User: A lysine on a strand of this target, a MADS-box domain-containing protein from Euphyllophyta, lies within reach of both chains of an antibody Fv. How does the Fv meet it?

Target: MRGHSGTYASGTMVRRKIKIKRIENATTRQVTFSKRRGGLIKKAHDLSVLCDADVAVIIFSSKGKLFHFANPRI

Starting Fv: VH: QVQLVQSGAEVKKPGSSVKVSCKASGGSFSINLDGWVRQAPGQGLEWVGSVIPLLGLTNYARKFQGRVTITADKSSNIAYMELTSLRFEDTAVYYCARARQYISGGVREVSFHGLEVWGQGTTVTVSS VL: QSALTQPPSASGSPGQSVTISCTGTYNENDEPGYFSWYQQHAGKVPKLMIFEDSKRPSGVPDRFSGSKSGNTASLTVSGLQAEDEADYYCSSYVDGTGTVVFGGGTKLTVL

Computed backbone of the complex, before any changes:
């Protein structure tokens, strides 16, 4: 990916299809959870800002944590 | 600073019910978890159950399933634990507690296992 | 039945280090979540000392440290002081059931 070549170019990259099944390796599962959680919350924040939407995200982890994002209104 | 203030001591007969209240003050409204822990005289801590008040989601220790109901009144900021069919073995101090939370990167994180703020305890004595 | 086992007592002299263990036994389909540790002085409410295996809340001295290996959590109290004499409880989140369990407690005596 060439970050220096352009401005905001949206929608041109084709994502590889990921097989969705439970990750059996506990370490890999935790790393994936953290990465995907971050991405999900970023998209929720972007949606709230770009589209003036009220968005809340609540995620329960298998380790006993809750992660919560919402607009300041909520 | 969040503070938790519990209702006063109760003396109950076997077979009756008790409802303990826990009022939170000094904090802003936010998603969190209220846990309930008891301690019989001379004994250790025992988890009873929990509620996430904003969502009304409860979880109970297997030992109390069917006898305990934990609720929260969002508008008054009061949580309740009701225990029915009381036995002598239910004599204990009942604590409410609130899970530790913090903000990291704009995200509120709540540690269910980490009860940070504790009420003063409510002594429930089951006696004939 | 998931359970946490602690020694009933531990002791040390002022200035020494003491480690209290907490070993979890979990049902086949259950997995341990994070561990926490609580201190309780006689007649007082419990105080959270360690959460998420090894993190300290604000105001807890760094001479209290936590660690985990497999299903065993450990609380180490270094530079032991008289006020550290108390009961100590571990606690764990249990994934399979979504519940929390406490250990039986360890009475720490400062000699």
């Amino acid at each position: 990916m060439r970050g220096h070549s352009g401005t905001y170019a949206s929608g041109t990259m084709v994502r590889r299809k990921i097989k969705i099944k439970r990750i059996e390796n506990a370490t890999t599962r935790q790393v994936t959870f953290s990465k995907r959680r971050g991405g999900l919350i970023k998209k929720a924040h972007d949606l709230s800002v770009l589209c003036d939407a009220d968005v809340a995200v609540i995620i329960f982890s298998s380790k006993g944590k809750l992660f919560h994002f919402a607009n300041p209104r909520i | 600073q969040v503070q938790l203030v519990q209702s006063g001591a109760e003396v109950k007969k076997p077979g009756s019910s008790v409802k303990v209240s826990c009022k939170a003050s000094g904090g802003s409204f936010s998603i969190n978890l209220d846990g309930w822990v008891r301690q019989a005289p001379g004994q250790g801590l025992e988890w009873v159950g929990s509620v996430i008040p904003l969502l009304g989601l409860t979880n109970y220790a297997r030992k109390f399933q069917g006898r305990v109901t934990i609720t929260a009144d969002k508008s008054s900021n009061i949580a309740y634990m009701e225990l029915t069919s009381l036995r002598f073995e239910d004599t204990a101090v009942y604590y409410c507690a609130r899970a530790r939370q913090y903000i990291s990167g704009g995200v509120r994180e709540v540690s269910f296992h980490g009860l940070e703020v504790w009420g003063q305890g409510t002594t429930v004595t089951v006696s004939s | 039945q998931s359970a946490l086992t602690q020694p009933p007592s531990a002791s040390g002299s002022p200035g020494q280090s003491v480690t209290i263990s907490c070993t979890g036994t979990y049902n086949e389909n259950d997995e341990p979540g994070y561990f926490s540790w609580y201190q309780q002085h006689a007649g007082k409410v419990p105080k959270l000392m360690i959460f998420e295996d090894s993190k300290r809340p604000s105001g807890v001295p760094d001479r209290f440290s936590g660690s985990k290996s497999g299903n065993t959590a450990s609380l180490t109290v270094s530079g032991l002081q008289a006020e550290d004499e108390a009961d100590y409880y571990c606690s764990s989140y249990v994934d399979g059931t979504g519940t929390v369990v406490f250990g039986g407690g360890t009475k720490l005596t400062v000699l």

Reply: That lysine, target K65, forms salt bridges with heavy E109 and light E52, numbering sequentially along each chain. Around it, CDR-H3 pairs with the backbone of target G64, L66 and H68. All structures here are computed, and each mutation's effect is inferred from the predicted interface rather than measured.

User: What does heavy V to I at position 110 do?

Reply: It ranks about the same, so the start remains the best design so far. Either side chain at this CDR-H3 position rests on target L66, and the backbone hydrogen bond persists. Heavy I31 loses touch with target I58.

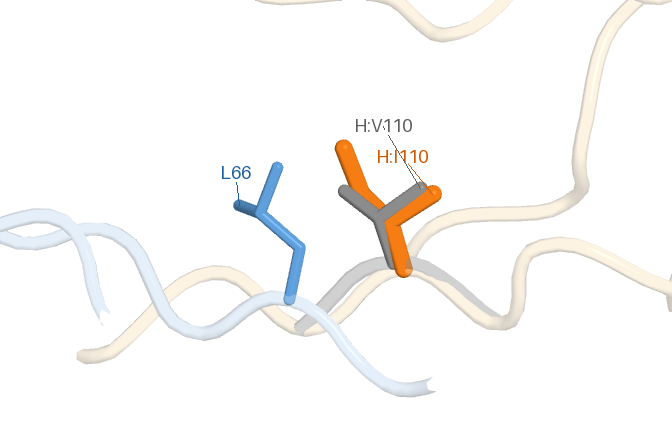
Heavy V to I at position 110 beside target L66, with the old side chain gray, the new one orange and target residues blue. These views use one predicted model apiece and draw its polar contacts as dashes; the discussion ignores those that don't recur across predictions.

User: And heavy I to A at position 31 with heavy V to D at 110?

Reply: That is a large predicted loss. Heavy I31, in CDR-H1, lies against target I58, L66 and H68, but the mutant cannot be placed reliably. Trimming this hydrophobic cover and putting a charge beside target L66 could both contribute.

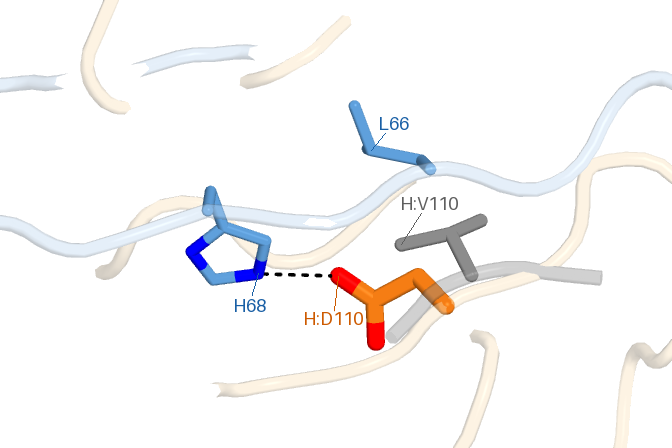
Heavy V to D at position 110, with target L66 and H68.

User: What about heavy L to S at position 55 and heavy V to T at 110?

Reply: The pair ranks far worse, with no trustworthy arrangement of the complex. Heavy L55, in CDR-H2, normally meets target I58. Both mutations put hydroxyls where the target offers hydrocarbon, a plausible cost even though threonine keeps valine's shape.

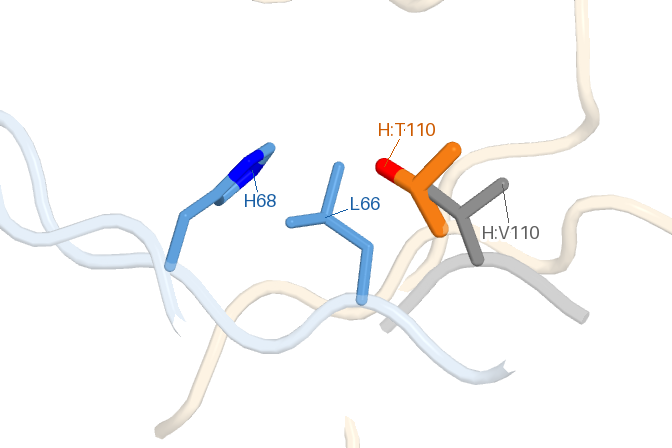
Heavy V to T at position 110, near target L66 and H68.

User: How does heavy F to L at position 112 fare?

Reply: It is predicted to strengthen binding and becomes the best design so far. This CDR-H3 residue keeps its backbone bond to target G64 and its contacts with target F60, G64 and L66, while adding target K65. Leucine may fit here more easily than a rigid ring.

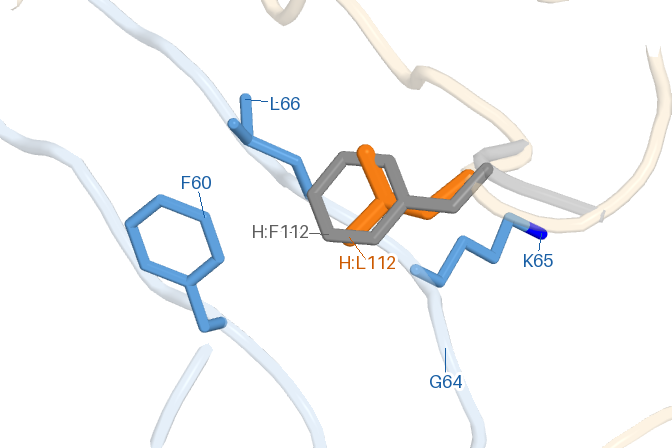
Heavy F to L at position 112, among target F60, G64, K65 and L66.

User: From there, what about heavy I to P at position 52, L to S at 57 and R to M at 108?

Reply: This step is computed to be unfavorable and is dropped. Heavy M108, in CDR-H3, keeps the backbone bond to target H68 and also leans on it. However, both mutated CDR-H2 residues let go of target F60, and heavy L55 leaves target I58. Uncovering that hydrophobic patch probably outweighs the additions, which include a hydrogen bond from heavy Y102 to target K65.

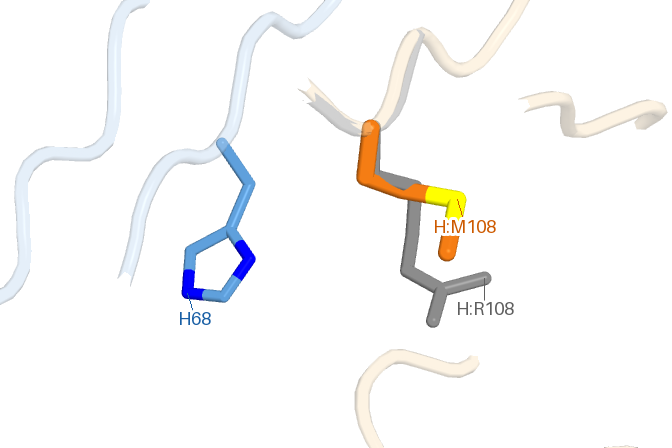
Heavy R to M at position 108, beside target H68.

User: And heavy L to I at position 55 with heavy V to F at 110?

Reply: Binding is predicted to weaken greatly. Heavy I55 still meets target I58, and heavy F110 retains its contact and backbone bond with target L66, so the contacts don't explain it. Crowding by the ring is only a possibility.

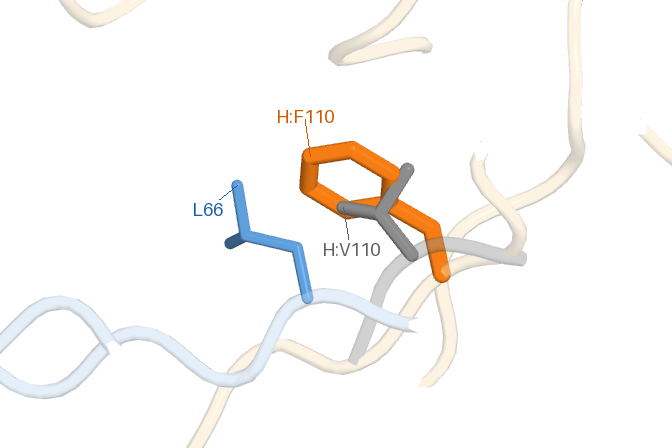
Heavy V to F at position 110, against target L66.

User: What of heavy I to V at position 52, light E to L at 52 and light Y to K at 93?

Reply: They rank far worse, and the Fv's position becomes uncertain. Heavy position 52 offers less bulk to target F60, and CDR-L2 gives up the acid that pairs with target K65. In CDR-L3, lysine replaces a ring lying along target S62, K63 and G64. Charge mismatch with the target lysines may contribute.

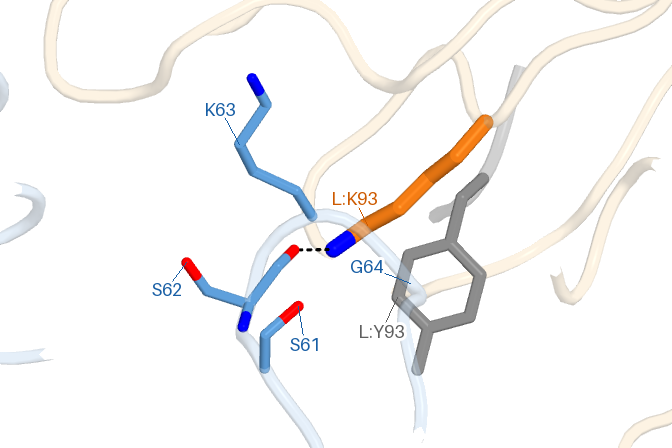
Light Y to K at position 93, with target S61, S62, K63 and G64.

User: How about heavy R to T at position 108 with light G to V at 33?

Reply: The result is a predicted loss. Heavy T108 preserves the backbone bond to target H68, while light V33, in CDR-L1, loses glycine's glancing contact with target K63. Heavy V107 slips off target F67, heavy E109 sits less closely on target K65, and light E31 loses a salt bridge to target R22. This suggests a general loosening, attributable to neither mutation alone.

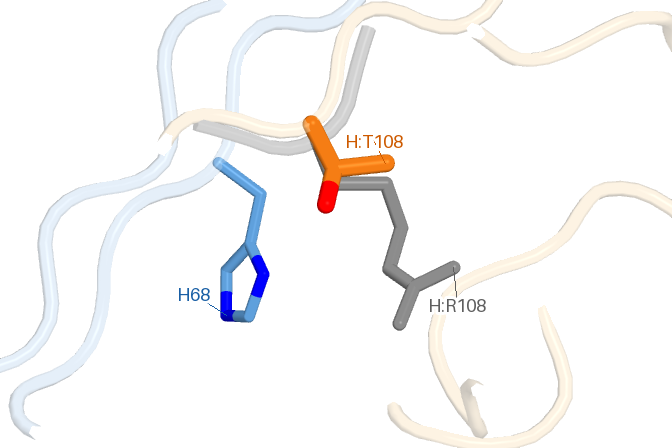
Heavy R to T at position 108, next to target H68.

User: What happens with heavy L to M at position 112 and light Y to R at 34?

Reply: They are computed to be strongly unfavorable. Light Y34, in CDR-L1, bonds to the backbone of target K63 and lies against target K63 and K65, whereas arginine merely grazes K63, perhaps repelled by the lysines. Heavy M112 also loses target L66, so either mutation could matter.

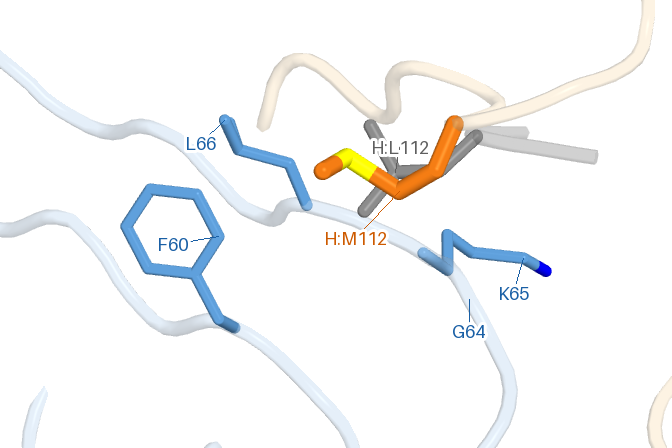
Heavy L to M at position 112, with target F60, G64, K65 and L66.

User: And light N to T at position 29?

Reply: The ranking is essentially unchanged, and the mutation is not kept. Neither residue at this CDR-L1 position holds a lasting target contact. Nearby salt bridges reshuffle: light D30 picks up target R22, while light E31 trades target R22 and R29 for K63.

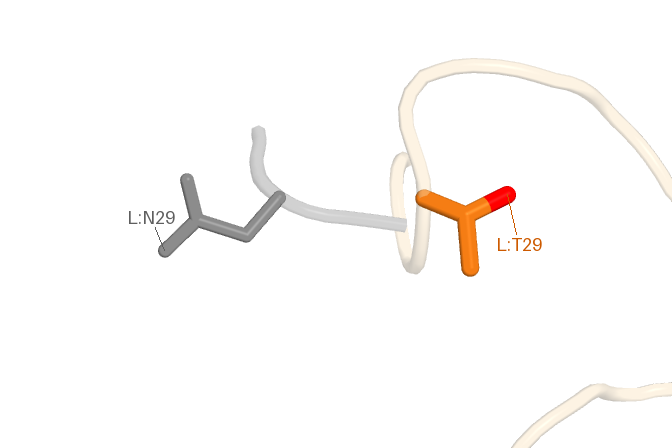
Light N to T at position 29, with the old binder overlaid on the new pose and no target residue near enough to draw.

User: What about heavy V to T at position 110, light G to V at 33 and light D to E at 95?

Reply: A large predicted loss follows, with no dependable model of the complex. The original residues respectively meet target L66, brush target K63 and, from CDR-L3, touch target S62. A polar residue at heavy 110 is again suspect, though its companions prevent a firm attribution.

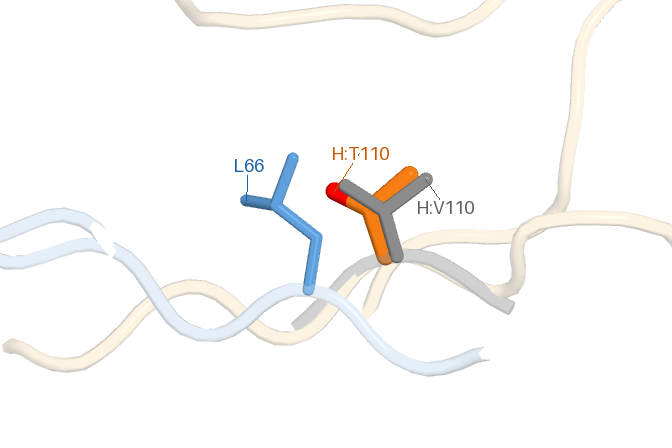
Heavy V to T at position 110, beside target L66.

User: How do heavy I to Y at position 31, heavy G to N at 106 and light Y to D at 93 fare?

Reply: Together they rank worse. Heavy Y31 exchanges target L66 for I58, and heavy N106, in CDR-H3, meets target F69 more fully than glycine does. Light D93 keeps only a faint touch on target G64, and light D95 leaves target S62. Reduced coverage of that target loop may be the cost.

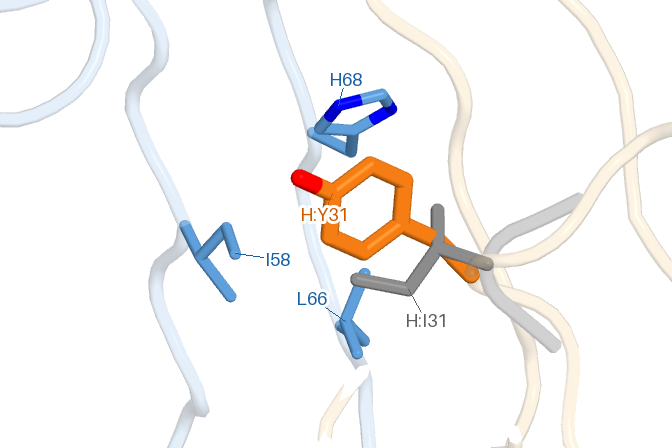
Heavy I to Y at position 31, with target I58, L66 and H68.

User: And heavy V to G at position 107, light Y to L at 93 and light D to N at 95?

Reply: These are predicted to weaken binding sharply, leaving the new contacts uncertain. Heavy V107, in CDR-H3, sits against target I41 and F67, and glycine has no side chain to offer them. That may matter, although both light mutations also alter residues facing target S62.

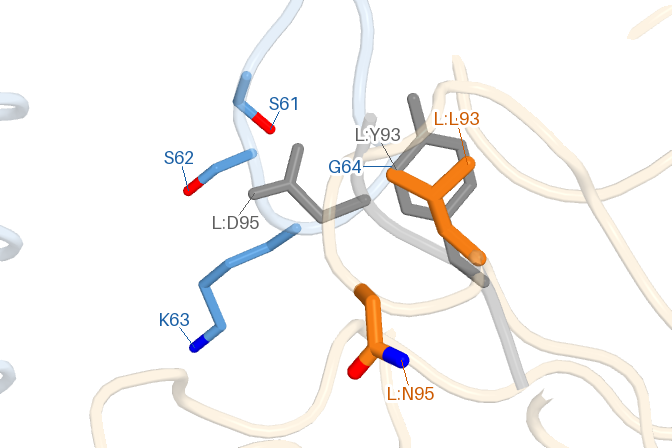
Light Y to L at position 93 and D to N at 95, with target S61, S62, K63 and G64.

User: What about heavy R to T at position 108, heavy V to I at 110 and light Y to L at 93?

Reply: This is a predicted gain, and all three join heavy L112 in the best design so far. The backbone bonds to target H68 and L66 persist, but light L93 keeps only target G64, and heavy L55 and L112 lose target F60. The contacts don't account for the gain. Each mutation appears in an earlier neutral or losing step, so its company matters.

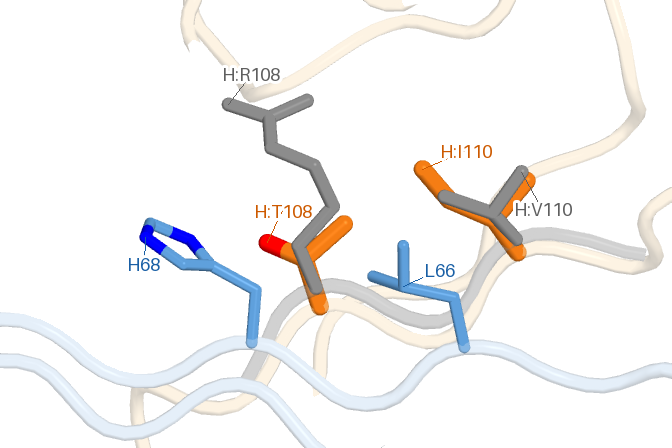
Heavy V to I at position 110 and R to T at 108, with target L66 and H68.

User: On that design, what do heavy L to R at position 112 and light E to K at 31 do?

Reply: They rank far worse, and no reliable placement emerges. Heavy L112 lies against target G64 and K65, while light E31, in CDR-L1, skims target A26 and K63. Both mutations add positive charge near lysines, so repulsion is a reasonable inference.

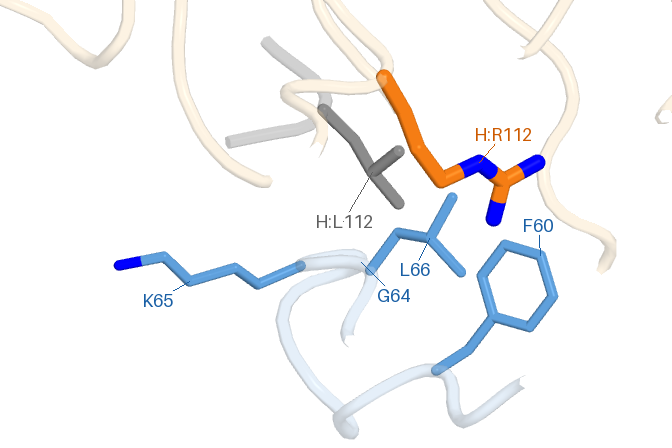
Heavy L to R at position 112, near target F60, G64, K65 and L66.

User: And heavy S to T at position 28?

Reply: It is computed to be about neutral and is left out. Neither side chain at this CDR-H1 position consistently reaches the target, which probably explains the indifference.

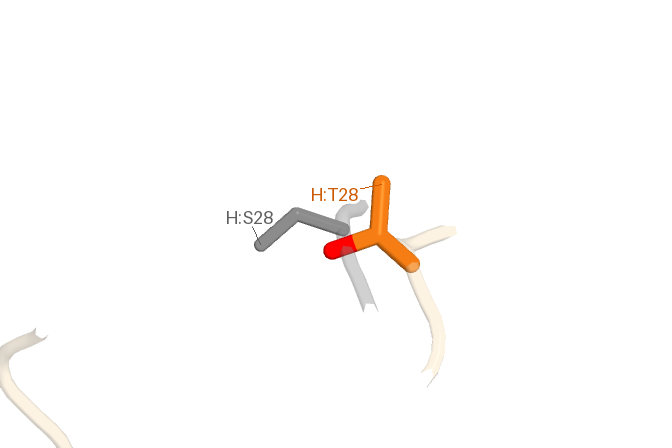
Heavy S to T at position 28, with no target residue close enough to show.

User: What of heavy L to R at position 112 with light Y to D at 34?

Reply: Binding is predicted to weaken. Heavy R112 keeps the backbone bond to target G64 and adds contacts with target F60 and L66. Light D34 holds on to target K63 but loses K65. A charge beside hydrophobic residues may be costly despite the added contact, as may removing the tyrosine ring.

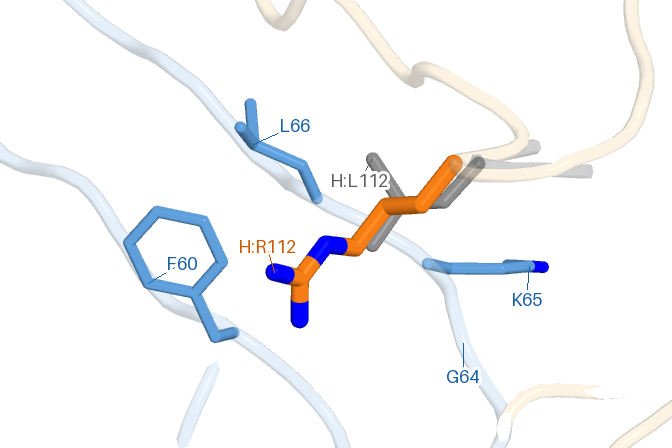
Heavy L to R at position 112, among target F60, G64, K65 and L66.

User: How about heavy L to R at position 55 with heavy V to W at 107?

Reply: The pair is computed to be favorable and is carried forward. Where valine meets target I41 and F67, heavy W107 also reaches target R37, V57, I59, H68 and F69, its broad ring spanning helix and sheet. Heavy R55 stays against target I58 and adds hydrogen bonds to target H68 and the backbone of target I74. Heavy Y102 also regains its bond to target K65. Either mutation, or both, could supply the gain.

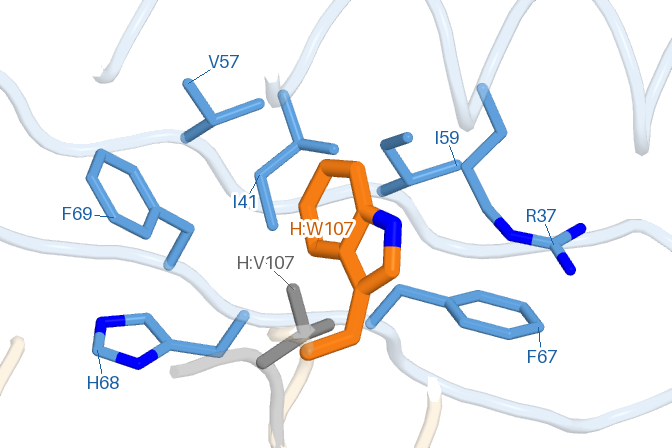
Heavy V to W at position 107, with target R37, I41, V57, I59, F67, H68 and F69.

User: Which design is best overall?

Reply: The one just formed, which ranks far better than the start and has a confidently predicted interface. It carries heavy R55, W107, T108, I110 and L112, plus light L93.

Final Fv: VH: QVQLVQSGAEVKKPGSSVKVSCKASGGSFSINLDGWVRQAPGQGLEWVGSVIPLRGLTNYARKFQGRVTITADKSSNIAYMELTSLRFEDTAVYYCARARQYISGGWTEISLHGLEVWGQGTTVTVSS VL: QSALTQPPSASGSPGQSVTISCTGTYNENDEPGYFSWYQQHAGKVPKLMIFEDSKRPSGVPDRFSGSKSGNTASLTVSGLQAEDEADYYCSSLVDGTGTVVFGGGTKLTVL

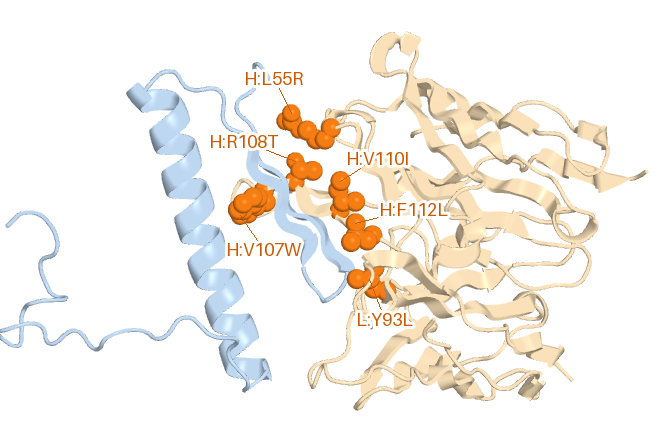
The whole final complex, with the target pale blue, the binder pale orange and side chains that differ from the start as orange spheres.

User: So what does this target want from a binder?

Reply: The predictions favor a CDR-H3 whose backbone pairs with target H68, L66 and G64 through heavy positions 108, 110 and 112, with valine or isoleucine at 110 and leucine at 112. They favor tryptophan at heavy 107 together with arginine at heavy 55, and hydrophobic heavy I52 and L57 over target F60. Around target K63 and K65, the preferred design retains light Y34 and the acids heavy E109, light E31 and light E52.

They disfavor polar residues or phenylalanine at heavy 110, stripping the hydrophobic contacts, and adding positive charge near the target lysines. Those cautions come from combined mutations, so each is less certain for any single position.